Target (molybdopterin oxidoreductase; the chain may be just one domain of it): MMNRTMTCIACPRGCLLTVTGSNDNLEVSGYQCPRGIDYGRQEILLPLRMLTTTVRTMSVESPRLPVRLSTEVSKTRIFECMSVINHFTLNRSVKAGDVLIEDVCATGADLIATGGFDNEG
Starting binder (a 72-residue minibinder): DESDLLDYKIEAYQYFNLGQYDKYRAVLYKVKNESKEDFNKVRDFLIDFVRKQPNRTEREIKILEQVIKEVQ

Computed backbone of the complex, before any changes:
């Protein structure tokens, strides 16, 4: 049995939500629009987080390249994804938006470069 | 609880990994101010996770641990 409060970020109103009940029967109150119900349930049942990090490159001058996942993933999968990413080394030129790893950890999220890298030495 | 603890681990690690050490420090102070036990769990996780990474430099490990010692 739970009784948690949170601020809804699904719309600009920023409603203070209260989520009560059990995982099988959650009730959300405090919303001023229908998105608050879904947001409150989602945050309890399957909280999602974005992962933004870096990968190692072969360059001494630019040893790290900024990357992100293409979509949010379950927060319980973040460190699993981080472990895969931490073992990756970029050995080619890329542009922002290029996919470096497809479907990281079978999450459905790709690893995407958020900056460019020129591997010409 | 355990879910909130995971959020602290994620937040602290991501700021550290992005080189945003002032924000990393701020997360650790926030955790400690809320719960010394939770701070100890976050500290132990971060040290173990970062030290096991094959490409971590000694400088990065030193910064991680110096900030932890400062907050402790």
């Amino acid at each position: 049995m739970m009784n948690r409060t949170m601020t809804c970020i699904a719309c600009p109103r920023g409603c203070l939500l209260t989520v009560t009940g059990s995982n099988d029967n959650l009730e959300v109150s405090g919303y001023q629009c229908p998105r608050g119900i879904d947001y409150g349930r989602q945050e309890i049942l399957l909280p999602l987080r974005m992962l933004t990090t870096t990968v190692r490159t072969m360059s001494v001058e630019s040893p790290r390249l900024p990357v992100r996942l293409s979509t949010e993933v379950s927060k319980t999968r973040i460190f699993e994804c981080m472990s895969v990413i931490n073992h990756f080394t970029l050995n080619r030129s890329v542009k922002a938006g290029d996919v470096l790893i497809e479907d990281v950890c079978a999450t459905g999220a790709d690893l995407i470069a958020t900056g460019g890298f020129d591997n010409e030495g | 609880d355990e879910s909130d603890l995971l959020d602290y681990k994620i937040e602290a690690y991501q700021y550290f990994n992005l080189g945003q050490y002032d924000k990393y420090r701020a997360v650790l102070y926030k955790v400690k101010n809320e719960s010394k036990e939770d701070f100890n769990k976050v500290r132990d996780f971060l040290i173990d996770f970062v030290r096991k990474q094959p490409n971590r430099t000694e400088r990065e490990i030193k910064i991680l641990e110096q900030v932890i010692k400062e907050v402790q």

The binder sits on a patch built mostly from one target helix, with Lys75, Thr76, Ile78, Phe79, Met82, Ser83, Asn86 and His87. Beside it are the target's loop residues Arg49, Met50 and Leu51, and strand residues Arg4, Thr52, Thr53, Thr54, Arg56 and Arg64. So there is a greasy center around Phe79 and Met82, and a lot of positive charge around the rim.

In the starting design, helix 1 of the binder covers much of this. Its Leu6, Ile10 and Tyr13 lie over the greasy center, Ser3 and Asp7 deal with Lys75, and Asn17 and Leu18 reach Thr53. Phe45 and Phe49 on helix 3 add to the center, and the loop at residues 53 to 56 covers the far end, near Asn86, His87 and the arginines.

Keep in mind that the structures and the verdicts on binding below are all calculated; nobody has measured any of them.

Each trial starts from the current lead, and a mutation is kept only if it improves on that lead.

## Trial 1: p.Ile10Phe

Ile10 is in helix 1 of the binder, against the target's Ile78 and Phe79. The mutation swaps a branched aliphatic side chain for a larger aromatic one.

When p.Ile10Phe is modeled, the complex with the target is predicted to be strongly destabilized. The current lead stays as it was. The model no longer settles on a believable placement for the binder, so there are no new contacts to read. A likely reason is size: Phe may be too bulky for the space Ile10 fills.

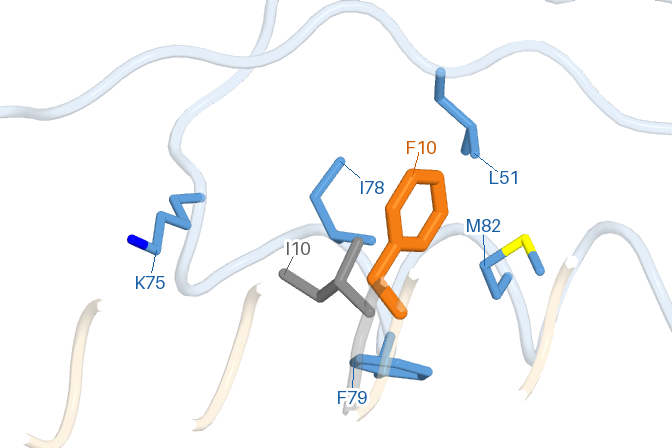
Close-up of p.Ile10Phe, with the old side chain in gray, the new one in orange and the target's Leu51, Lys75, Ile78, Phe79 and Met82 in blue. Here and below, any dashes link polar atoms that lie close in one sampled model; the description keeps to bonds found in a majority of the models.

## Trial 2: p.Leu6Ile + p.Phe49Tyr

Leu6, in helix 1, touches the target's Lys75, Thr76 and Phe79. Phe49, in helix 3, lies against Phe79 and Met82.

Bottom line on p.Leu6Ile + p.Phe49Tyr: poorer predicted binding, so neither mutation is kept. Ile6 holds on to Lys75 only. Tyr49 keeps Phe79, loses Met82, and gains side-chain hydrogen bonds to Asn86 and to the backbone of Phe79 and Ser83. The new polar contacts apparently don't make up for the lost nonpolar ones, though the pair can't be split into separate effects.

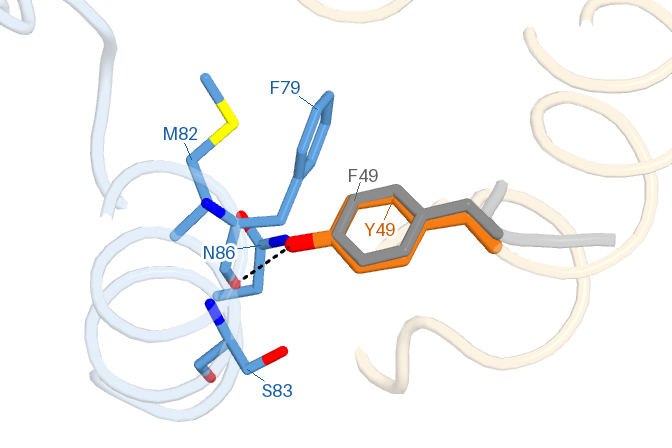
Close-up of p.Phe49Tyr with the target's Phe79, Met82, Ser83 and Asn86.

## Trial 3: p.Gln53Met + p.Arg59Ser

Gln53 is in the loop after helix 3 and rests on the target's Asn86. Arg59, in helix 4, has no steady contact with the target.

The thing to know about p.Gln53Met + p.Arg59Ser is that it is predicted to strengthen the interaction with the target. Both mutations are carried forward. Met53 now touches Ser83, Asn86 and His87, while Ser59 still touches nothing steadily. Nearby, the binder's Gln14 gains a hydrogen bond to the backbone of Thr52, and Asn55 swaps contact with the target's Arg56 for Asn86 and a backbone hydrogen bond to Arg64. The wider nonpolar contact of Met is the likelier source of the gain, but the two mutations are never tested apart.

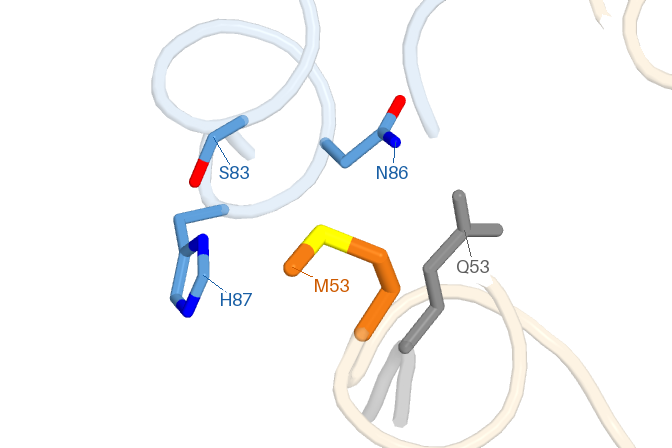
Close-up of p.Gln53Met with the target's Ser83, Asn86 and His87.

## Trial 4: p.Phe49Met + p.Met53Leu

In the current lead, Phe49 covers the target's Phe79, Met82 and Ser83, and the newly added Met53 covers Ser83, Asn86 and His87.

Seemingly, the p.Phe49Met + p.Met53Leu variant's predicted affinity for the target, compared with that of the current lead, is much lower. The lead is unchanged. Met49 now only grazes Asn86, and Leu53 keeps Asn86 but loses Ser83 and His87. The likely reason is the loss of nonpolar contact, above all the aromatic side chain over Phe79 and Met82. How much each mutation costs is unknown.

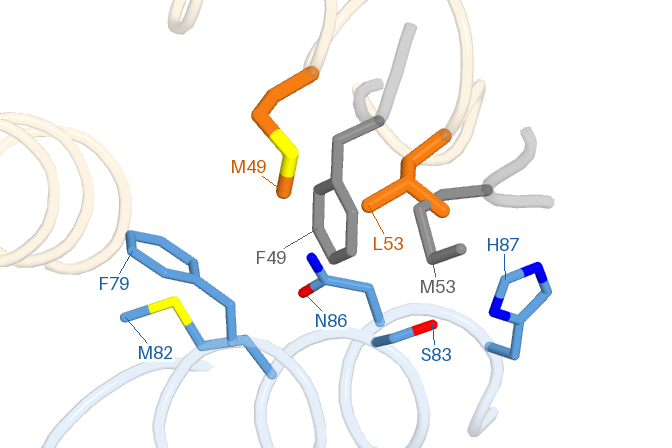
Close-up of p.Phe49Met + p.Met53Leu with the target's Phe79, Met82, Ser83, Asn86 and His87.

## Trial 5: p.Asp4Asn

Asp4, near the start of helix 1, forms a salt bridge with the target's Arg4. The mutation removes the negative charge and changes little else.

Binding by the p.Asp4Asn variant is predicted to resemble that of the current lead, so the mutation isn't adopted. Asn4 has no steady contact with the target. The salt bridge goes and the prediction hardly moves, which suggests that this charge pair at the edge adds little.

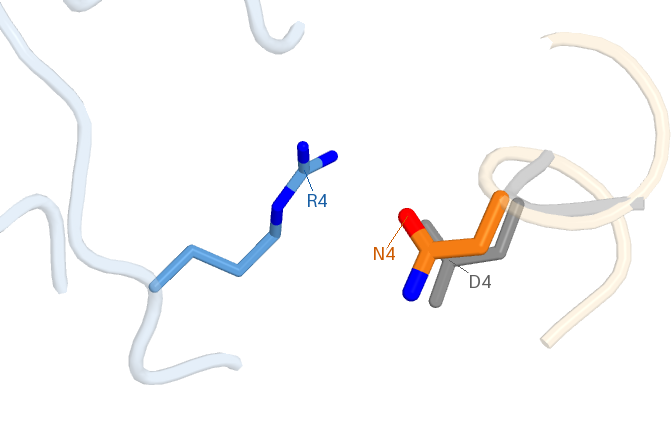
Close-up of p.Asp4Asn with the target's Arg4.

## Trial 6: p.Arg56Tyr

Both chains have an Arg56, and the one mutated here is the binder's. It sits in the loop before helix 4, close to the target's Arg64, so two positive charges face each other.

annotation // p.Arg56Tyr // probably a better binder, by prediction

Tyr56 joins the current lead. It makes only glancing contact with the target's Arg64 and Asn86. Elsewhere, Leu18 picks up Thr52 and Phe49 lets go of Ser83. With so little new contact, the gain probably comes from removing the repulsion between like charges.

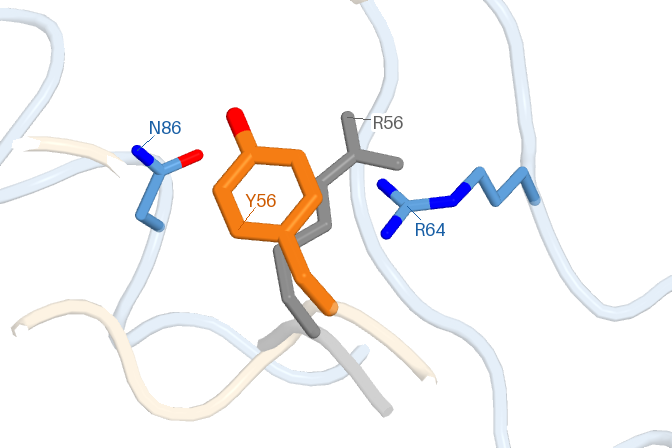
Close-up of p.Arg56Tyr with the target's Arg64 and Asn86.

## Trial 7: p.Tyr13Arg

Tyr13 is in the middle of helix 1. Its ring lies on the target's Phe79 and Met82, and it hydrogen-bonds to Asn86.

When p.Tyr13Arg is modeled, the complex with the target is predicted to be strongly destabilized, and the lead stands. The binder has no reliable placement any more, so the fate of Arg13 can't be described. The likely problem is a charged, non-aromatic side chain where the target offers a greasy surface.

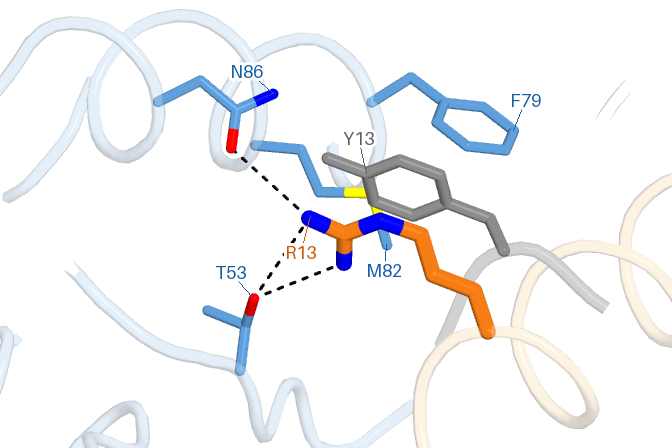
Close-up of p.Tyr13Arg with the target's Thr53, Phe79, Met82 and Asn86.

## Trial 8: p.Glu60Asp

Glu60, in helix 4, forms a salt bridge with the target's Arg64. Asp carries the same charge on a side chain one carbon shorter.

Bottom line on p.Glu60Asp: predicted binding is about unaffected, and the lead keeps Glu60. Asp60 has no steady contact with the target, which fits its shorter reach. A few neighboring contacts also go: Ile10 with Lys75, Leu18 with Thr52, and the backbone hydrogen bond from Asn55 to Arg64. The contacts alone would suggest a loss, so they don't explain why the prediction holds steady.

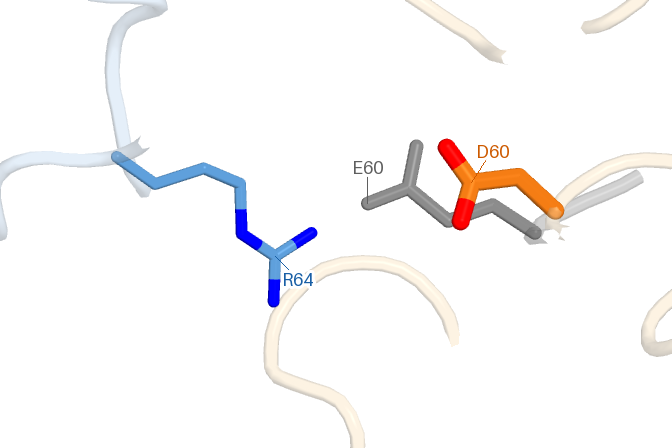
Close-up of p.Glu60Asp with the target's Arg64.

## Trial 9: p.Ser3Thr + p.Pro54Arg

Ser3, at the start of helix 1, hydrogen-bonds to the target's Lys75 through both its backbone and its side chain. Pro54, in the loop, rests on Asn86 and His87.

The thing to know about p.Ser3Thr + p.Pro54Arg is that it is predicted to weaken the interaction with the target. Neither mutation is kept. Thr3 makes the same two hydrogen bonds as Ser3, but Arg54 has no steady contact. Asn55 does gain a side-chain hydrogen bond to the backbone of Asn86. The lost contact at Pro54 is the likelier cause, although the pair isn't separated.

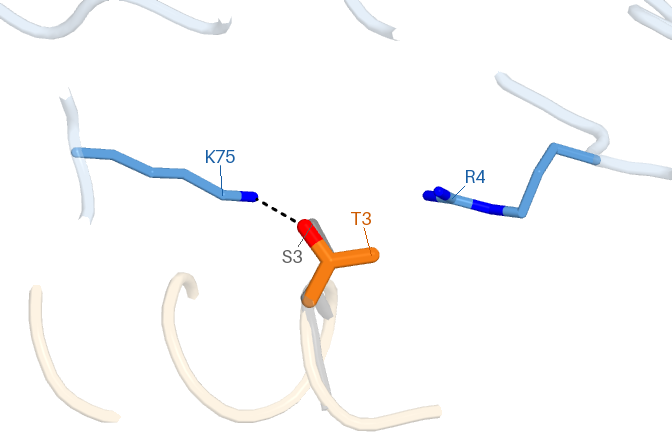
Close-up of p.Ser3Thr with the target's Arg4 and Lys75.

## Trial 10: p.Asn55Gln + p.Glu60Met

Asn55, in the loop, touches the target's Arg56 and Asn86, hydrogen-bonds to Asn86, and makes a backbone hydrogen bond to Arg64. Glu60 has its salt bridge with Arg64.

Seemingly, the p.Asn55Gln + p.Glu60Met variant's predicted affinity for the target, compared with that of the current lead, is lower. The lead doesn't change. Gln55 hydrogen-bonds to Arg64 and Asn86 through its side chain, but Met60 has no steady contact, and Met53 loses Ser83. One possible reason is that Met60 has no charge to offer the arginines, whereas Asp60 in Trial 8 at least stays negative. The share due to Gln55 is unknown.

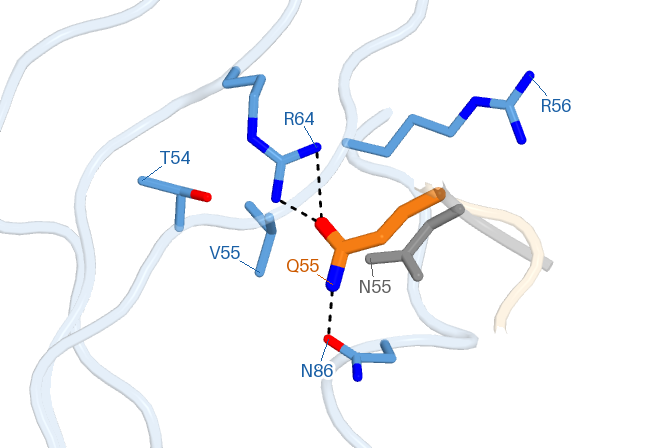
Close-up of p.Asn55Gln with the target's Thr54, Val55, Arg56, Arg64 and Asn86.

## Trial 11: p.Asp7Asn

Asp7, in helix 1, forms salt bridges with the target's Arg49 and Lys75 and also lies against Lys75.

Binding by the p.Asp7Asn variant is predicted to resemble that of the current lead, and Asp7 stays. Asn7 hydrogen-bonds to both Arg49 and Lys75. Keeping a polar partner for both residues probably offsets the lost charge.

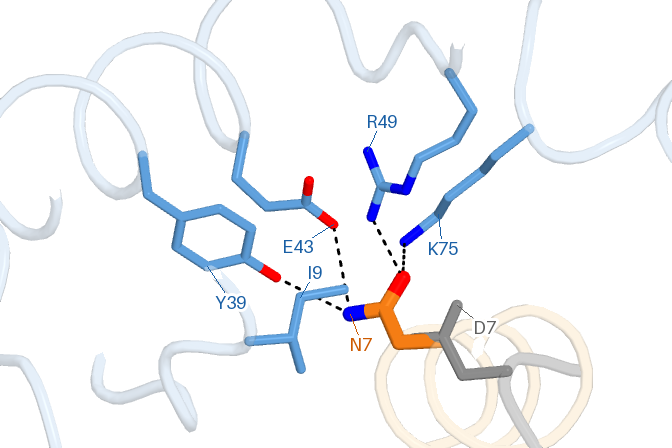
Close-up of p.Asp7Asn with the target's Ile9, Tyr39, Glu43, Arg49 and Lys75.

## Trial 12: p.Asn55Gly

This is Asn55 again, now by itself, and the mutation removes the whole side chain that touches the target's Arg56 and Asn86.

annotation // p.Asn55Gly // probably a neutral change, by prediction

The lead keeps Asn55. Gly55 still makes its backbone hydrogen bond to Arg64 and adds another to the target's Arg56, while the contacts with Asn86 are lost, including the one from neighboring Pro54. The backbone contacts may be what counts most here, with the side chain optional.

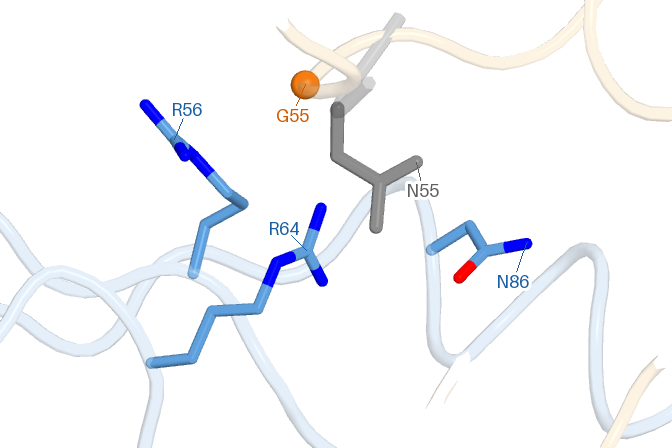
Close-up of p.Asn55Gly with the target's Arg56, Arg64 and Asn86.

## Trial 13: p.Leu18Ser + p.Phe45Ile

Leu18, late in helix 1, covers the target's Thr52 and Thr53. Phe45, in helix 3, lies on Phe79.

When p.Leu18Ser + p.Phe45Ile is modeled, the complex with the target is predicted to be destabilized, so both are dropped. Ser18 barely reaches Thr54, and Ile45 has no steady contact. Asn17 gains hydrogen bonds with Thr54 and Phe49 regains Ser83, but Met53 loses Ser83 and Pro54 loses Asn86. Lost nonpolar contact at both positions is the likely reason, and the trial can't rank the two.

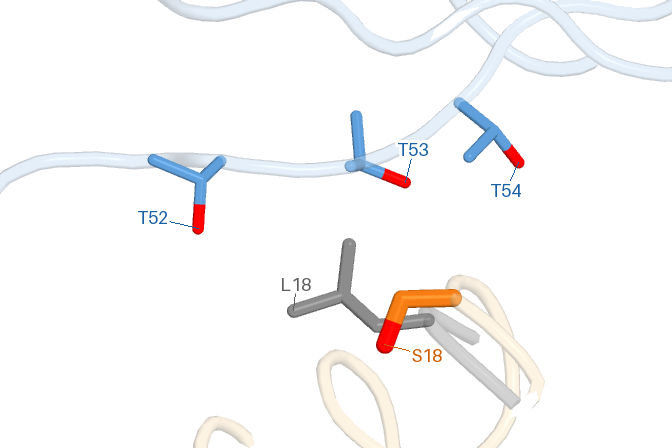
Close-up of p.Leu18Ser with the target's Thr52, Thr53 and Thr54.

## Trial 14: p.Asp4Ser + p.Phe49Leu

Asp4 has its salt bridge with the target's Arg4, and Phe49 covers Phe79 and Met82.

Bottom line on p.Asp4Ser + p.Phe49Leu: poorer predicted binding, and the lead stays put. Ser4 has no steady contact. Leu49 keeps Met82 but loses Phe79. Tyr13 also shifts its contacts from Phe79 toward Leu51 and Thr53. Since p.Asp4Asn loses the same salt bridge at no clear cost, the missing aromatic ring at position 49 is the likelier culprit, though Ser4 isn't cleared.

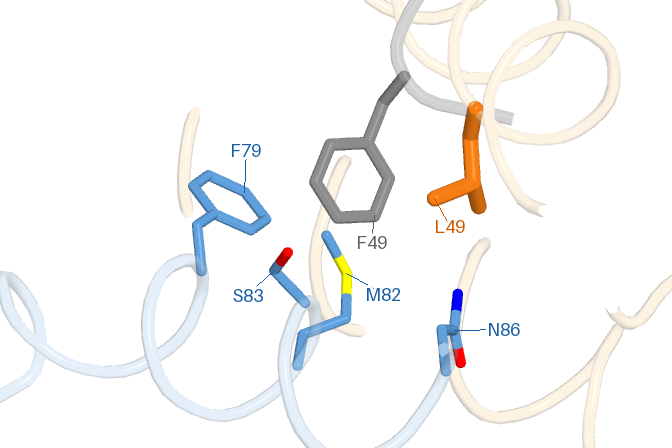
Close-up of p.Phe49Leu with the target's Phe79, Met82, Ser83 and Asn86.

## Trial 15: p.Lys9Leu + p.Tyr56Phe

Lys9, in helix 1, lies along the target's Phe79. Tyr56, added in Trial 6, grazes Arg64 and Asn86.

The thing to know about p.Lys9Leu + p.Tyr56Phe is that it is predicted to weaken the interaction with the target. The lead keeps Lys9 and Tyr56. Leu9 still touches Phe79, and Phe56 makes fuller contact with Arg64. Asn17 even gains a hydrogen bond to Arg64, and only Leu18's contact with Thr52 is lost. These contacts don't explain the drop, and the pair leaves open which mutation is to blame.

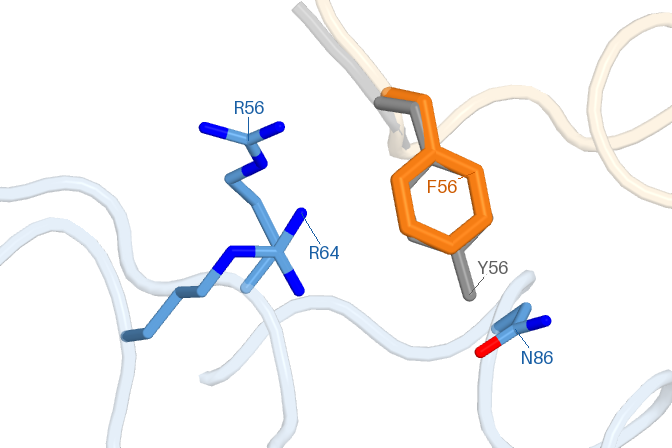
Close-up of p.Tyr56Phe with the target's Arg56, Arg64 and Asn86.

## Trial 16: p.Leu6Phe + p.Asp7Glu

Leu6 touches the target's Lys75, Thr76 and Phe79. Asp7 next to it pairs with Arg49 and Lys75.

Seemingly, the p.Leu6Phe + p.Asp7Glu variant's predicted affinity for the target, compared with that of the current lead, is much lower. Neither mutation is kept. Phe6 holds Lys75 and Phe79 but loses Thr76. Glu7 keeps both salt bridges, yet it also comes close to the target's Glu43, another negative charge. That repulsion may be part of the problem, but the bulk of Phe6 may matter as much.

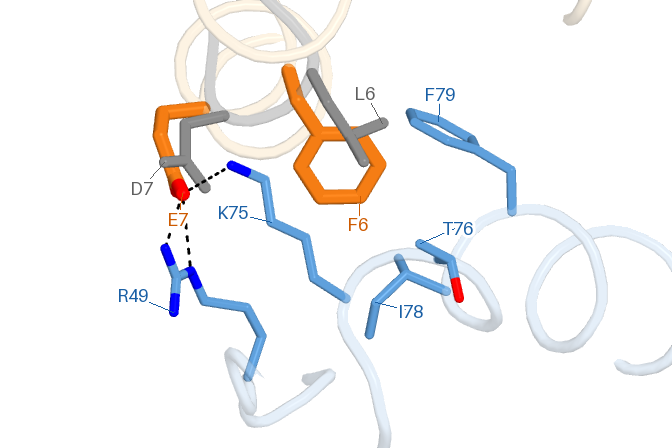
Close-up of p.Leu6Phe + p.Asp7Glu with the target's Arg49, Lys75, Thr76, Ile78 and Phe79.

## Trial 17: p.Leu6Tyr + p.Asp7Lys

The same two positions change again: Leu6 on Lys75, Thr76 and Phe79, and Asp7 paired with Arg49 and Lys75.

Binding by the p.Leu6Tyr + p.Asp7Lys variant is predicted to trail that of the current lead by a wide margin, so the lead is unchanged. The model finds no dependable placement, and the new side chains can't be assigned contacts. Lys7 would put a positive charge where the target already has two, which is a likely reason, with Tyr6 as a possible contributor.

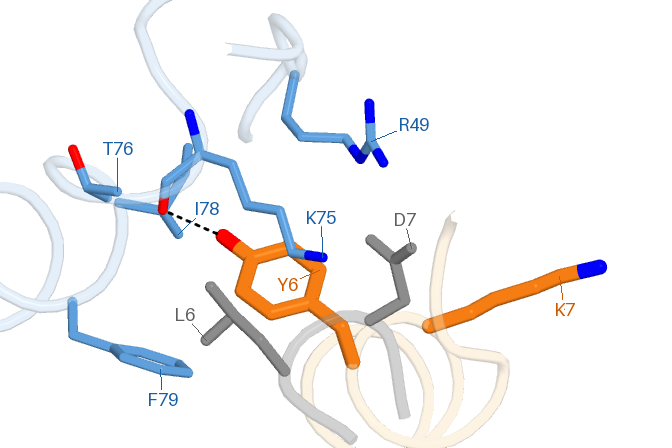
Close-up of p.Leu6Tyr + p.Asp7Lys with the target's Arg49, Lys75, Thr76, Ile78 and Phe79.

## Trial 18: p.Asn17Ser

Asn17, toward the end of helix 1, hydrogen-bonds to the target's Thr53. Ser is smaller but still polar.

annotation // p.Asn17Ser // probably a better binder, by prediction

Ser17 is carried forward. It keeps the hydrogen bond to Thr53 and adds one from its backbone to Thr54. Gln14 also touches Met82, Phe49 touches Ser83, and Tyr56 now lies against Arg64. The smaller side chain may simply fit better beside the threonines.

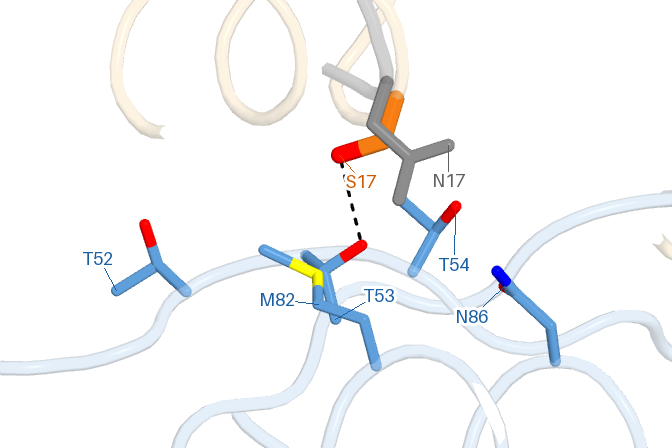
Close-up of p.Asn17Ser with the target's Thr52, Thr53, Thr54, Met82 and Asn86.

## Trial 19: p.Asp7Trp

Asp7 still has its salt bridges with the target's Arg49 and Lys75. Here it is replaced alone, by a large aromatic residue.

When p.Asp7Trp is modeled, the complex with the target is predicted to be destabilized, and Asp7 stays. Trp7 lies against Arg49 and loses Lys75. Unlike Asn7, it forms no hydrogen bond to either residue, which probably explains the difference between the two.

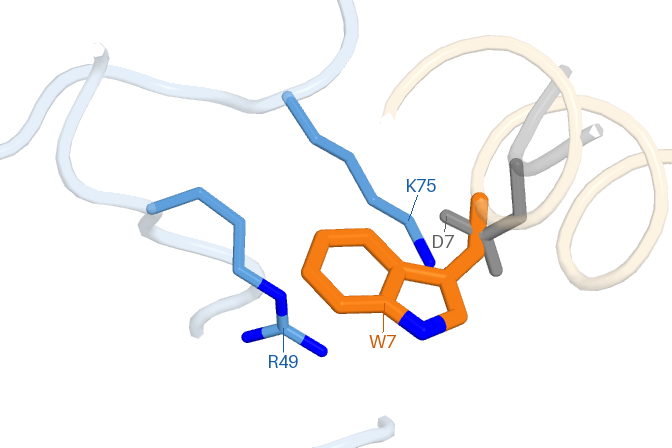
Close-up of p.Asp7Trp with the target's Arg49 and Lys75.

## Where it ends up

The best design overall is the lead from Trial 18, which carries p.Asn17Ser + p.Gln53Met + p.Arg56Tyr + p.Arg59Ser. It is predicted to bind far better than the starting design.

Best design: DESDLLDYKIEAYQYFSLGQYDKYRAVLYKVKNESKEDFNKVRDFLIDFVRKMPNYTESEIKILEQVIKEVQ

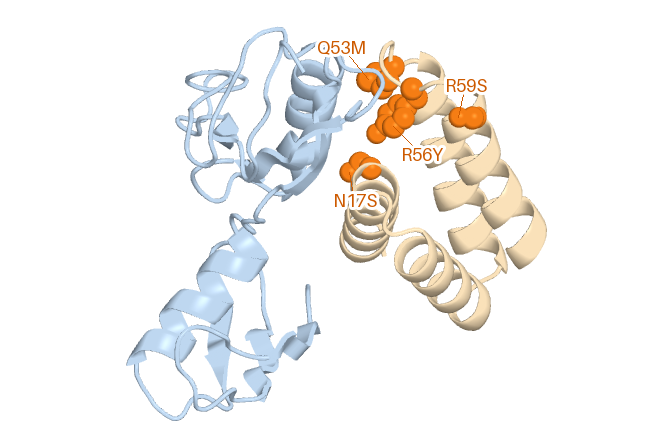
The whole complex, with the target in pale blue, the binder in pale orange, and the side chains that differ from the start as orange spheres.

## What this target wants from a binder

The predictions favor a nonpolar core over the target's Phe79 and Met82. Ile10 and Tyr13 are the clearest cases, since a single mutation at either one is heavily penalized: keep the branched aliphatic at 10 and the aromatic at 13, and avoid extra bulk at the first and charge at the second. Phe49 looks just as important. Tyr, Met and Leu all come out worse there, but always alongside a second mutation. Leu6, Leu18 and Phe45 also seem best left nonpolar, with the same caveat.

Around the rim, the target is positive. Position 7 wants a small polar or negative side chain: Asp and Asn are predicted to be about equal, Trp is worse, and Glu and Lys appear only in pairs that do badly. Avoid placing positive charge near Arg64, as the gain from replacing the binder's Arg56 suggests. Not every salt bridge pays, though, because Asp4 and Glu60 can each lose theirs with little predicted change.

At the threonine edge, a small polar residue suits position 17. In the loop, Met at 53 looks favorable for covering Ser83, Asn86 and His87, and Pro54 is probably worth keeping. Position 55 tolerates Gly, so its side chain seems to matter less than its backbone.